# A nanobody against an SRPBCC domain-containing protein

A lone arginine stands on a strand of our target, the only positively charged side chain in a site crowded with aspartates and glutamates. Near it lies a phenylalanine, and the site extends across loops to an acidic helix. The target is an SRPBCC domain-containing protein from Actinomycetota, and our binder is a nanobody of 114 residues.

Here is the target: MAGSTGRNNDIISLRIVTQFPAEAARIFSIIGDGGQWPETLDPRILKRNPNSRVIAALADFSRPEFTIEPNTEGCEVTLLHDLIQNDEDRNEYQKLWSAWFKTINKRVTV

Here is the starting binder: QVQLVESGGGLVQAEGSLRLSCLVSGDRFGRYLMGWYRQAPGKQREFVARIDSFGDTKYADSVRGRFTISKDNSKKTLYLQMGSLQPEDTAVYYCRLARIREYWGQGTQVTVSS

Co-folded model of the target and the binder:
Amino acid sequence: MAGSTGRNNDIISLRIVTQFPAEAARIFSIIGDGGQWPETLDPRILKRNPNSRVIAALADFSRPEFTIEPNTEGCEVTLLHDLIQNDEDRNEYQKLWSAWFKTINKRVTV
Amino acid sequence: QVQLVESGGGLVQAEGSLRLSCLVSGDRFGRYLMGWYRQAPGKQREFVARIDSFGDTKYADSVRGRFTISKDNSKKTLYLQMGSLQPEDTAVYYCRLARIREYWGQGTQVTVSS
């Protein structure tokens, strides 16, 4: 096949799933507050469903969406960060989000 | 990569005006959170103003009503119009761009004499 083109409607996106040993409300109190996000991002919160969902727009117009689902061990958070411009940015976002989730985990497992 | 060059600083009398410029190299000018910070001798760097990629602005309380942040996408330049300057505004002024990580300029000195 000439030209290893990806699918024409491919969306560059990033998905991270993380289990936290804390209740959904505790995690939502952090993720639902844009002031607690990584400092370089300054999110514009588009939607906030208490204890379950946060959608934001970032400066590059990409769209992170967090879904928080309670379970027997605390809650599971799925980040779907959509509309990322390119693979280099996705890799940098992976590092940024992973570092932030580690910070959250340390904070809630005190 | 992204480089930032500030200009427009200098010595000015109290109640005077200056306009700072920050010229940005690179191809993503309209996709940054952009801002101005300042640092006086012996103090920590402090926030002055920012404008996001949607055009919304925010100012520190100490400069609200006197300073105006703006940008010109075609010139890839961020501006800070400073009016009613006071000696307390004396500092090195830095432009900052942020998206995933941040970039800083080298700074431009503003000195306000009484």
């Amino acid at each position: 096949m000439a030209g290893s083109t990806g699918r024409n409607n491919d969306i560059i996106s990033l998905r991270i799933v993380t289990q936290f040993p804390a209740e959904a409300a505790r995690i939502f109190s952090i993720i639902g507050d844009g002031g607690q996000w990584p400092e370089t991002l300054d999110p514009r919160i588009l939607k906030r469903n208490p204890n379950s969902r946060v959608i934001a727009a970032l400066a590059d117009f990409s769209r992170p969406e967090f879904t928080i689902e309670p379970n027997t061990e605390g809650c599971e958070v799925t980040l779907l960060h959509d509309l990322i411009q390119n693979d280099e940015d996705r890799n940098e976002y992976q590092k940024l989000w992973s570092a932030w989730f580690k910070t959250i985990n340390k904070r809630v497992t005190v | 990569q992204v480089q930032l060059v500030e200009s427009g600083g200098g010595l000015v009398q109290a109640e005077g005006s200056l306009r700072l410029s920050c010229l940005v190299s690179g191809d993503r000018f309209g996709r940054y959170l952009m801002g101005w910070y300042r640092q006086a001798p012996g103090k920590q760097r402090e926030f002055v103003a920012r404008i996001d990629s949607f055009g919304d602005t925010k100012y520190a309380d100490s400069v609200r009503g006197r300073f105006t942040i703006s940008k010109d996408n075609s010139k890839k330049t961020l501006y800070l119009q400073m009016g009613s300057l006071q000696p307390e505004d004396t500092a090195v002024y830095y432009c900052r761009l942020a998206r995933i990580r941040e970039y800083w300029g080298q700074g431009t000195q503003v000195t306000v004499s009484s």

The structures are all computed, and the effect of each replacement is inferred from the predicted interface rather than measured. Numbering runs sequentially along each chain, with no antibody scheme.

At the start, the binder's CDR1 reaches target D60, F61, Q85 and D89. CDR2 faces target D42, the arginine R44, and F61, while CDR3 spans the loop at E39 and T40 and the helix bearing D89, E92 and Y93. Each variant changes the running best and is compared with it. Replacements are always in the binder, and they carry forward only when I say so.

## The acidic helix and the loop at A59

We begin with R50H/I100D, a probable severe impairment of binding. In the starting binder, R50 in CDR2 forms a salt bridge with target D42. I100 in CDR3 rests against target D89, E92 and Y93, its backbone hydrogen-bonded to T40. The variant cannot be placed reliably, so we have no new contacts to read. An aspartate among those acids is plausibly repelled, but we cannot separate the two replacements.

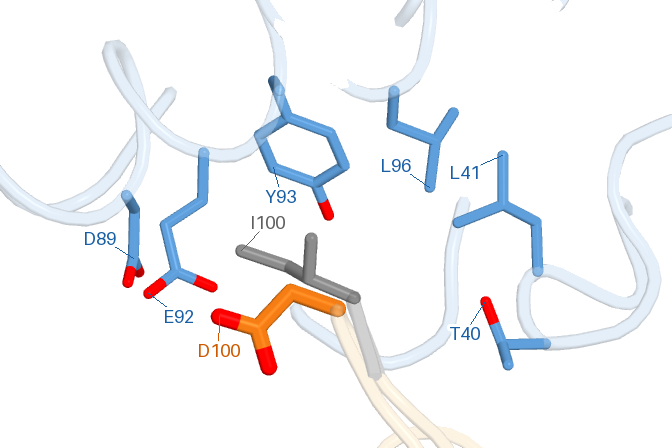
I100D, overlaid on the earlier design's pose near target T40, D89, E92 and Y93, with the old side chain gray, the new one orange and the target's residues blue. Dashes in these pictures mark polar contacts in a single prediction; the discussion ignores those that don't recur across predictions.

Predicted affinity following S53I/I100V turns out far lower, again without a trustworthy pose. Binder S53, in CDR2, normally hydrogen-bonds to the backbone of target A59 and lies against A59 and F61. Isoleucine adds bulk there and has no hydroxyl, while valine shortens the binder's reach toward the helix. Either could be responsible.

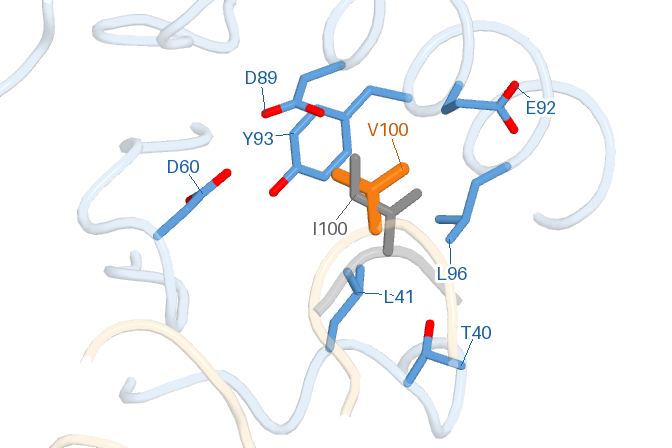
I100V, shown with target T40, D89, E92 and Y93.

If Y32D/S53I is introduced, binding is expected to weaken sharply. Binder Y32, in CDR1, only grazes target A59, and the variant's position on the target is uncertain. S53I recurs, which makes it a suspect, although a new negative charge near an acidic site could also hurt.

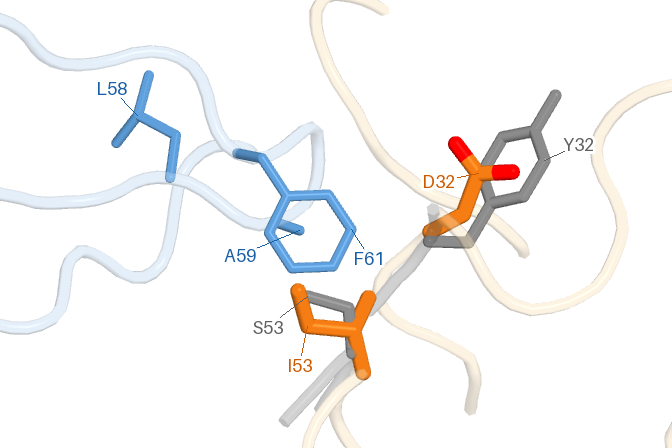
S53I and Y32D beside target L58, A59 and F61.

## Around D42 and D60

Now the binder is changed by R50Q, and what follows is a predicted enhancement. The salt bridge to target D42 gives way to a faint contact from glutamine, and binder R28 gains a hydrogen bond to target Q85. These contacts don't fully explain the gain, though they suggest that this salt bridge is dispensable. R50Q carries forward into the running best.

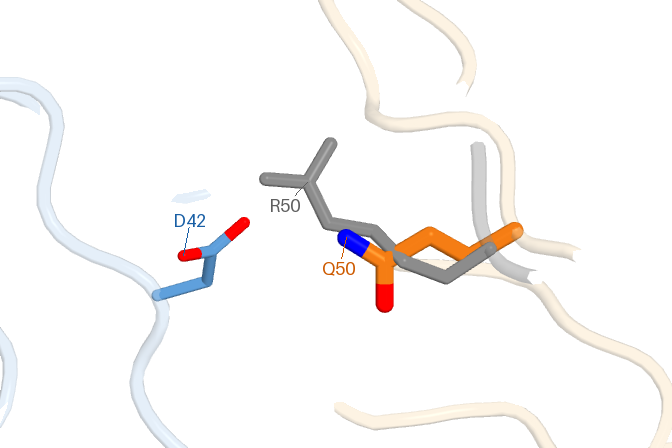
R50Q next to target D42.

Carrying R31M/L33N, the binder forms a modelled interaction stronger than that of the running best. Both positions are in CDR1. Methionine keeps the arginine's contacts with target D60, F61 and Q85, but not its hydrogen bond to the D60 backbone. Where leucine leaned on target D42, asparagine hydrogen-bonds to the backbone of L41. Binder R28 loses its bond to target Q85, and a close approach of like charges, binder D52 and target D42, disappears. A polar side chain may suit this polar loop better, but the gain belongs to the pair, and both carry forward.

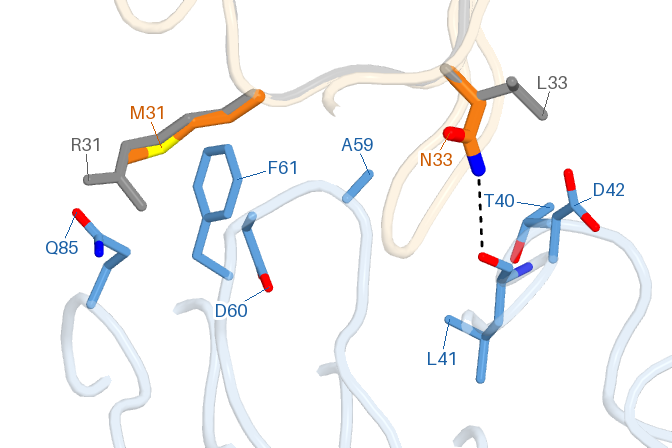
R31M and L33N among target L41, D42, D60, F61 and Q85.

## The helix face and the strands at R44 and F61

For I100Q, the affinity forecast points steeply down. Glutamine hydrogen-bonds to target D89 and still touches E92 and Y93, while the backbone bond to target T40 shifts from binder position 100 to R99. This replacement stands alone, so we can infer that a new hydrogen bond is poor compensation for isoleucine's branched, nonpolar surface against the helix.

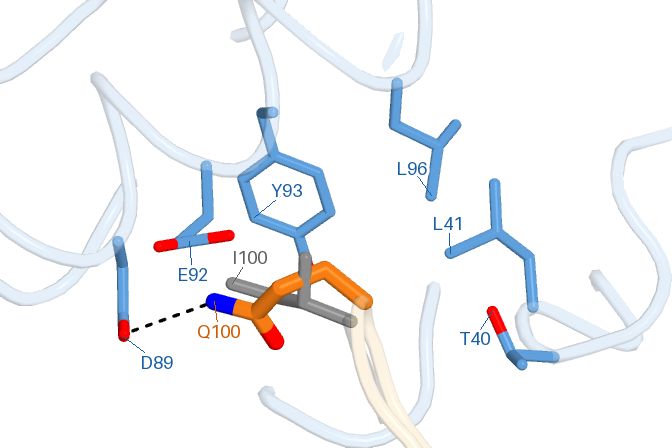
I100Q with target T40, D89, E92 and Y93.

G30Q/S53G is a probable impairment on this target. Binder G30 in CDR1 brushes target A59 and F61, whereas glutamine finds no lasting partner. Glycine at 53 gives up the hydrogen bond to the target's A59 backbone. The binder also loses the bonds from N33 to target L41 and from Q50 to target D42, and its D52 closes in on D42 again. Perhaps the serine helps hold the neighbouring loops in place, though G30Q may contribute.

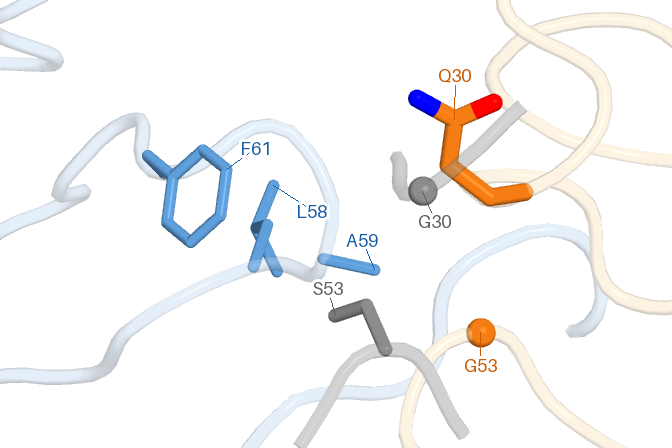
S53G and G30Q near target L58, A59 and F61.

Computed affinity following F54Y turns out essentially unchanged. Binder F54, in CDR2, lies across target R44, A57 and F61. Tyrosine loses A57 but stays against R44 and F61. Presumably the ring is what matters, since it can sit against an arginine and another aromatic alike.

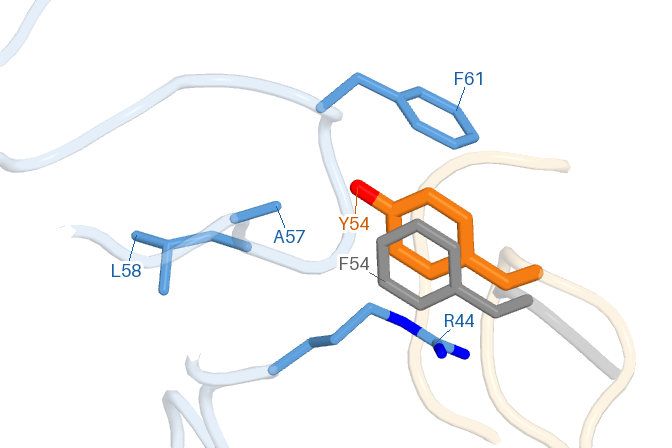
F54Y against target R44, A57 and F61.

If we introduce F54R/R101K, binding is predicted to weaken. The binder's new R54 puts a positive charge beside target R44 and no longer reaches A57 or F61. Binder D56 loses its salt bridge to R44, and binder M31 loses target F61. In CDR3, lysine at 101 skims target T40 and E92, just as arginine does in the running best. That makes position 54 the likelier cause.

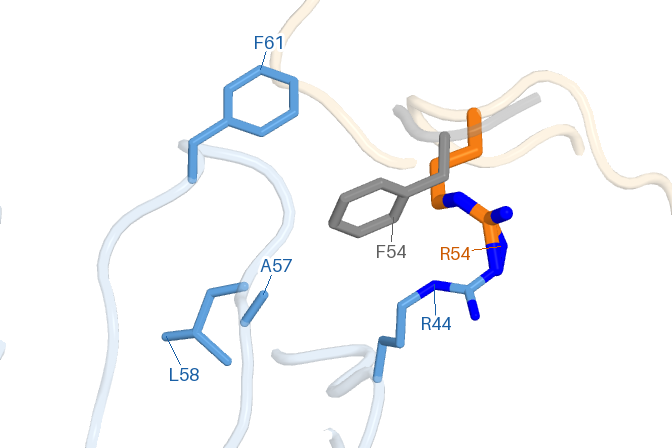
F54R with target R44, A57 and F61.

The binder is next changed by S53N/F54R, and a large impairment is expected to follow. Asparagine still touches target A59 but lacks serine's backbone hydrogen bond, and the arginine has no consistent target contact. Binder N33 and Q50 lose their bonds to target L41 and D42. Changing these neighbours together seems to unseat CDR2.

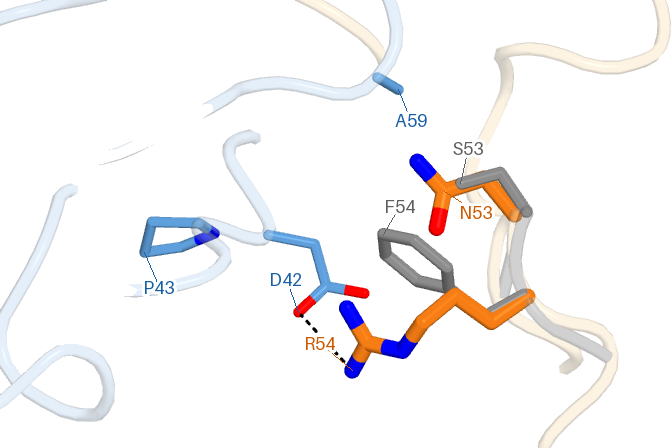
F54R and S53N near target D42, P43 and A59, with the old binder overlaid on the new pose.

## The L41 backbone and the surrounding contacts

Carrying N33L, the binder makes a predicted interaction far weaker than that of the running best. The restored leucine leans on target D42 and cannot make the side-chain hydrogen bond to the L41 backbone, and binder D52 again sits close to D42. Here position 33 is isolated, and the result suggests that its polar side chain is important, at least with M31 present.

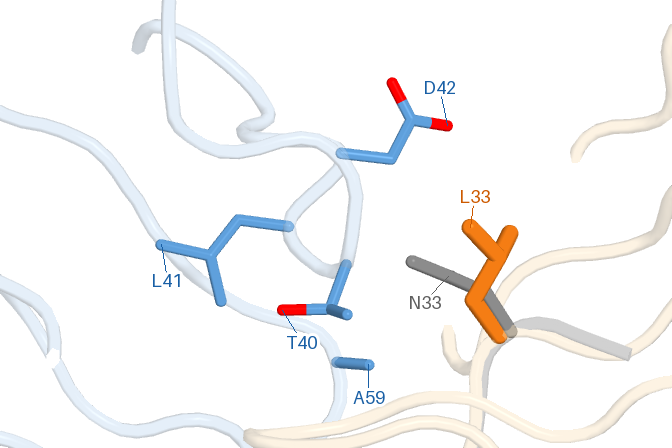
N33L beside target T40, L41 and D42.

With R28K/F54L, the modelled affinity falls a long way. Binder R28, in CDR1, forms a salt bridge with target D89, whereas lysine merely brushes Q85. Leucine at 54 keeps target R44 but loses A57 and F61, and binder N33 lets go of target L41. Preserving charge and hydrophobicity is evidently not enough, so shape may matter at one or both positions.

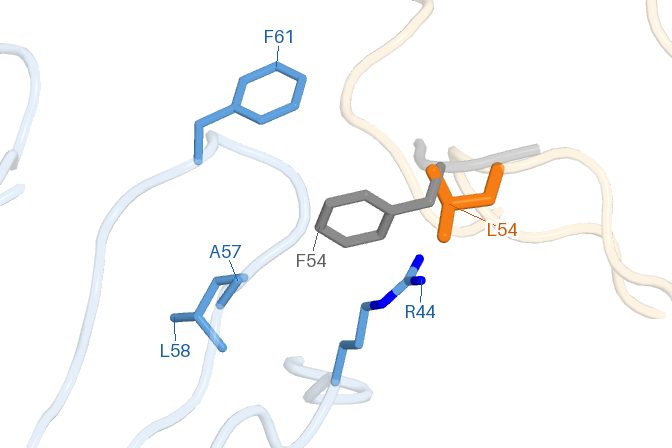
F54L with target R44, A57 and F61.

## From the T40 loop to the helix

R99N/R101Y on this target is a probable improvement. Binder R99, in CDR3, gives up salt bridges with target D60 and D89, and the new asparagine takes over from I100 the backbone hydrogen bond to target T40. Where R101 hardly engaged, tyrosine hydrogen-bonds to target D89 and lies along D89 and E92. A ring fitted to the helix may be worth more than flexible, exposed charge pairs, though neither replacement is tested alone. Both join the running best.

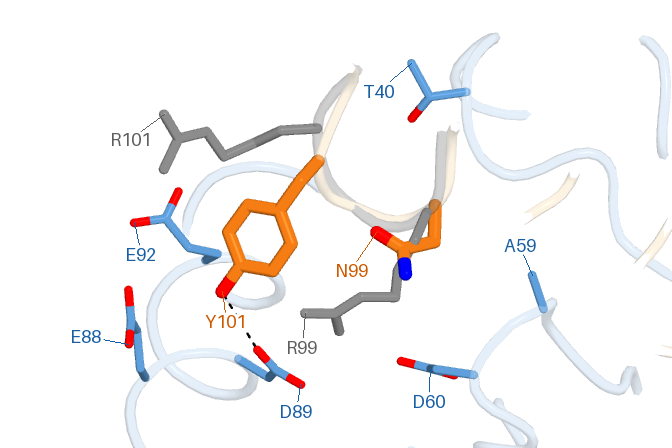
R99N and R101Y with target T40, D60, D89 and E92.

## Across the strands and the helix

Expected affinity following G30Y/F54Q turns out much lower. Tyrosine at 30 makes a fuller contact with target F61 than glycine does. Glutamine at 54, however, leaves target R44, A57 and F61 for a hydrogen bond to the D42 backbone. Binder N33 loses target L41, and binder K58 loses the salt bridge to D42 that it has in the running best. The new contacts apparently cannot replace the old arrangement.

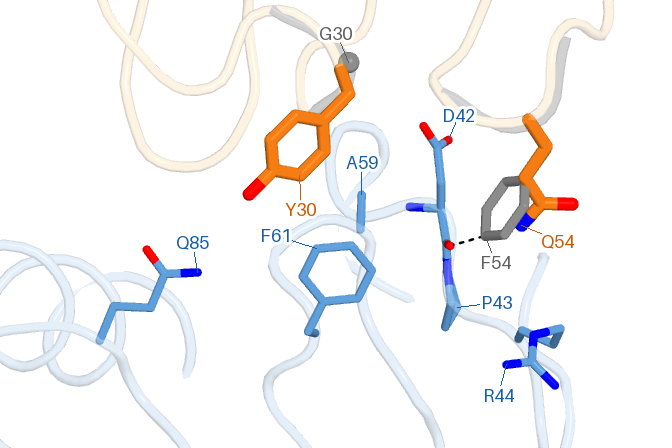
F54Q and G30Y among target D42, R44, A59 and F61, with the old binder overlaid on the new pose.

If S53G/Y101I is introduced, predicted binding will weaken greatly. No dependable pose emerges, so we can only consider what is removed: the binder's serine hydroxyl at target A59, and its tyrosine ring and hydroxyl at target D89 and E92. Both losses could matter.

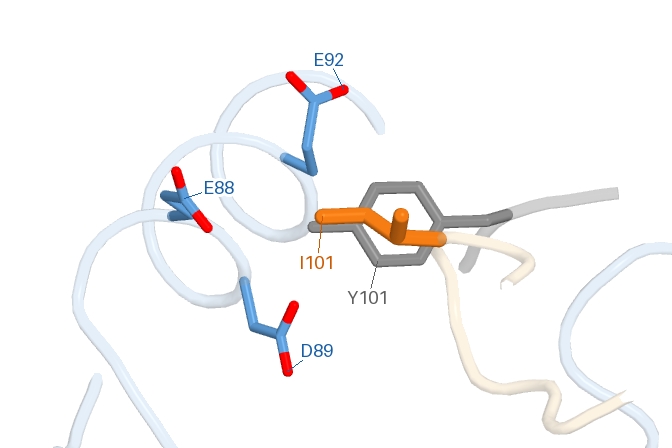
Y101I near target E88, D89 and E92.

## The loops at A59 and D42, and their neighbours

The binder is changed by Y32W, with no net effect predicted. Tryptophan, like tyrosine, only just reaches target A59. Binder N33 gains a hydrogen bond to the target's T40 backbone, while binder D52 loses its salt bridge to target R44. Position 32 seems peripheral enough to accept a larger ring.

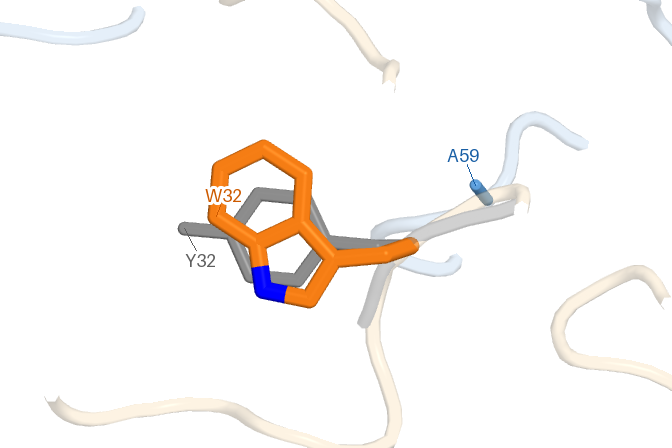
Y32W beside target A59.

Carrying Q50R, the binder forms a computed interaction that roughly matches that of the running best. A salt bridge to target D42 replaces glutamine's hydrogen bond, but the bridges from binder K58 to D42 and from binder D52 to target R44 vanish. The arginine may simply displace the lysine. Glutamine's earlier advantage therefore seems to depend on the rest of the binder.

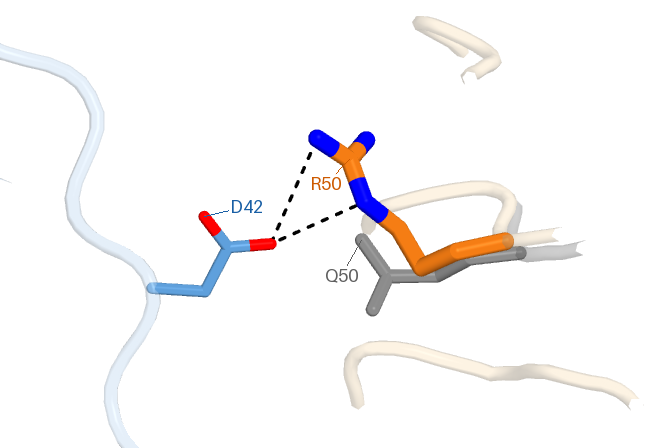
Q50R next to target D42.

For N33T, the affinity forecast is about flat. Threonine trades the hydrogen bond to the target's L41 backbone for one to D42, which it also rests against, and binder D52 moves near D42. Since leucine fares so much worse, the likely requirement is a small hydrogen-bonding side chain, with some freedom in its partner. That approach of like charges is apparently tolerable.

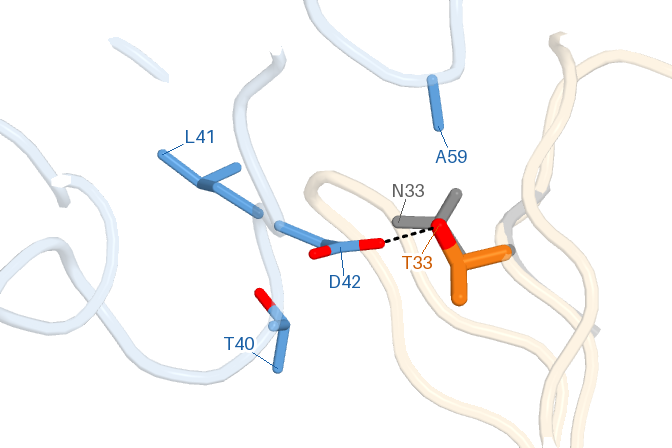
N33T with target T40, L41 and D42.

F54Y/A98L is a probable major impairment. Tyrosine again keeps target R44 and F61, and leucine, like the alanine it replaces in CDR3, touches target T40. Yet binder N99 loses its backbone bond to T40, binder E102 loses contact with T40, and binder N33 loses target L41. F54Y alone was neutral in an earlier background, so the suspicion falls on leucine, whose bulk may push this loop away.

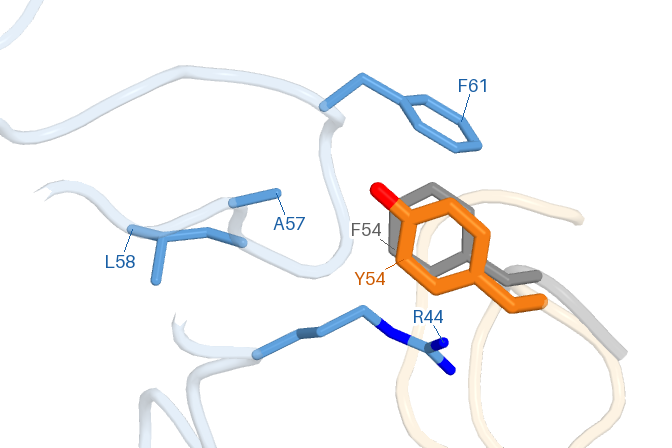
F54Y against target R44, A57 and F61.

## The whole interface

The best design overall carries R31M/L33N/R50Q/R99N/R101Y. It is predicted to bind far better than the starting nanobody, and its interface is modelled with confidence.

Here is its sequence: QVQLVESGGGLVQAEGSLRLSCLVSGDRFGMYNMGWYRQAPGKQREFVAQIDSFGDTKYADSVRGRFTISKDNSKKTLYLQMGSLQPEDTAVYYCRLANIYEYWGQGTQVTVSS

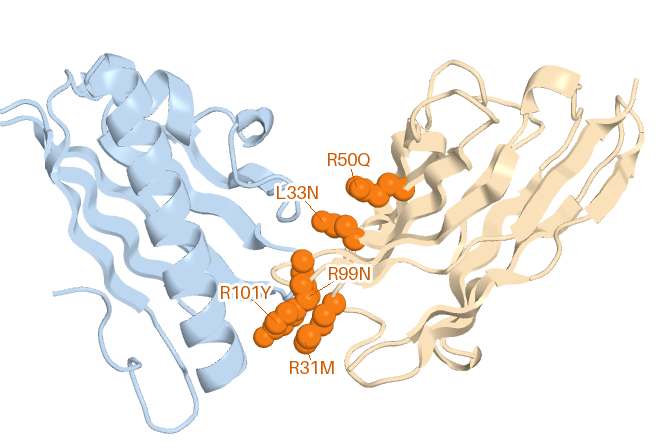
The whole final complex, with the target pale blue, the binder pale orange and the side chains that differ from the start as orange spheres.

So what does this target want? At its R44 and F61, the predictions favor an aromatic ring at binder position 54, with D52 and D56 pairing with the arginine. They favor keeping serine at 53 for the target's A59 backbone, although that position is never changed alone. Binder M31 covers target D60, F61 and Q85.

Along the target's loop from T40 to D42, they favor a small polar residue at binder 33, asparagine or threonine, and probably a small one at 98, leaving the backbone of N99 free to reach T40. Glutamine or arginine serves at binder 50 once the other replacements are present. On the target's helix, they favor isoleucine at binder 100 and tyrosine at 101, the latter together with N99, while binder R28 keeps its salt bridge to target D89.

The predictions argue against leucine at binder 33 and glutamine at 100. Less directly, they argue against losing the ring at 54, replacing S53 or adding bulk at 98. Acidic as this site is, they favor close fit and well-placed hydrogen bonds over simply supplying arginines.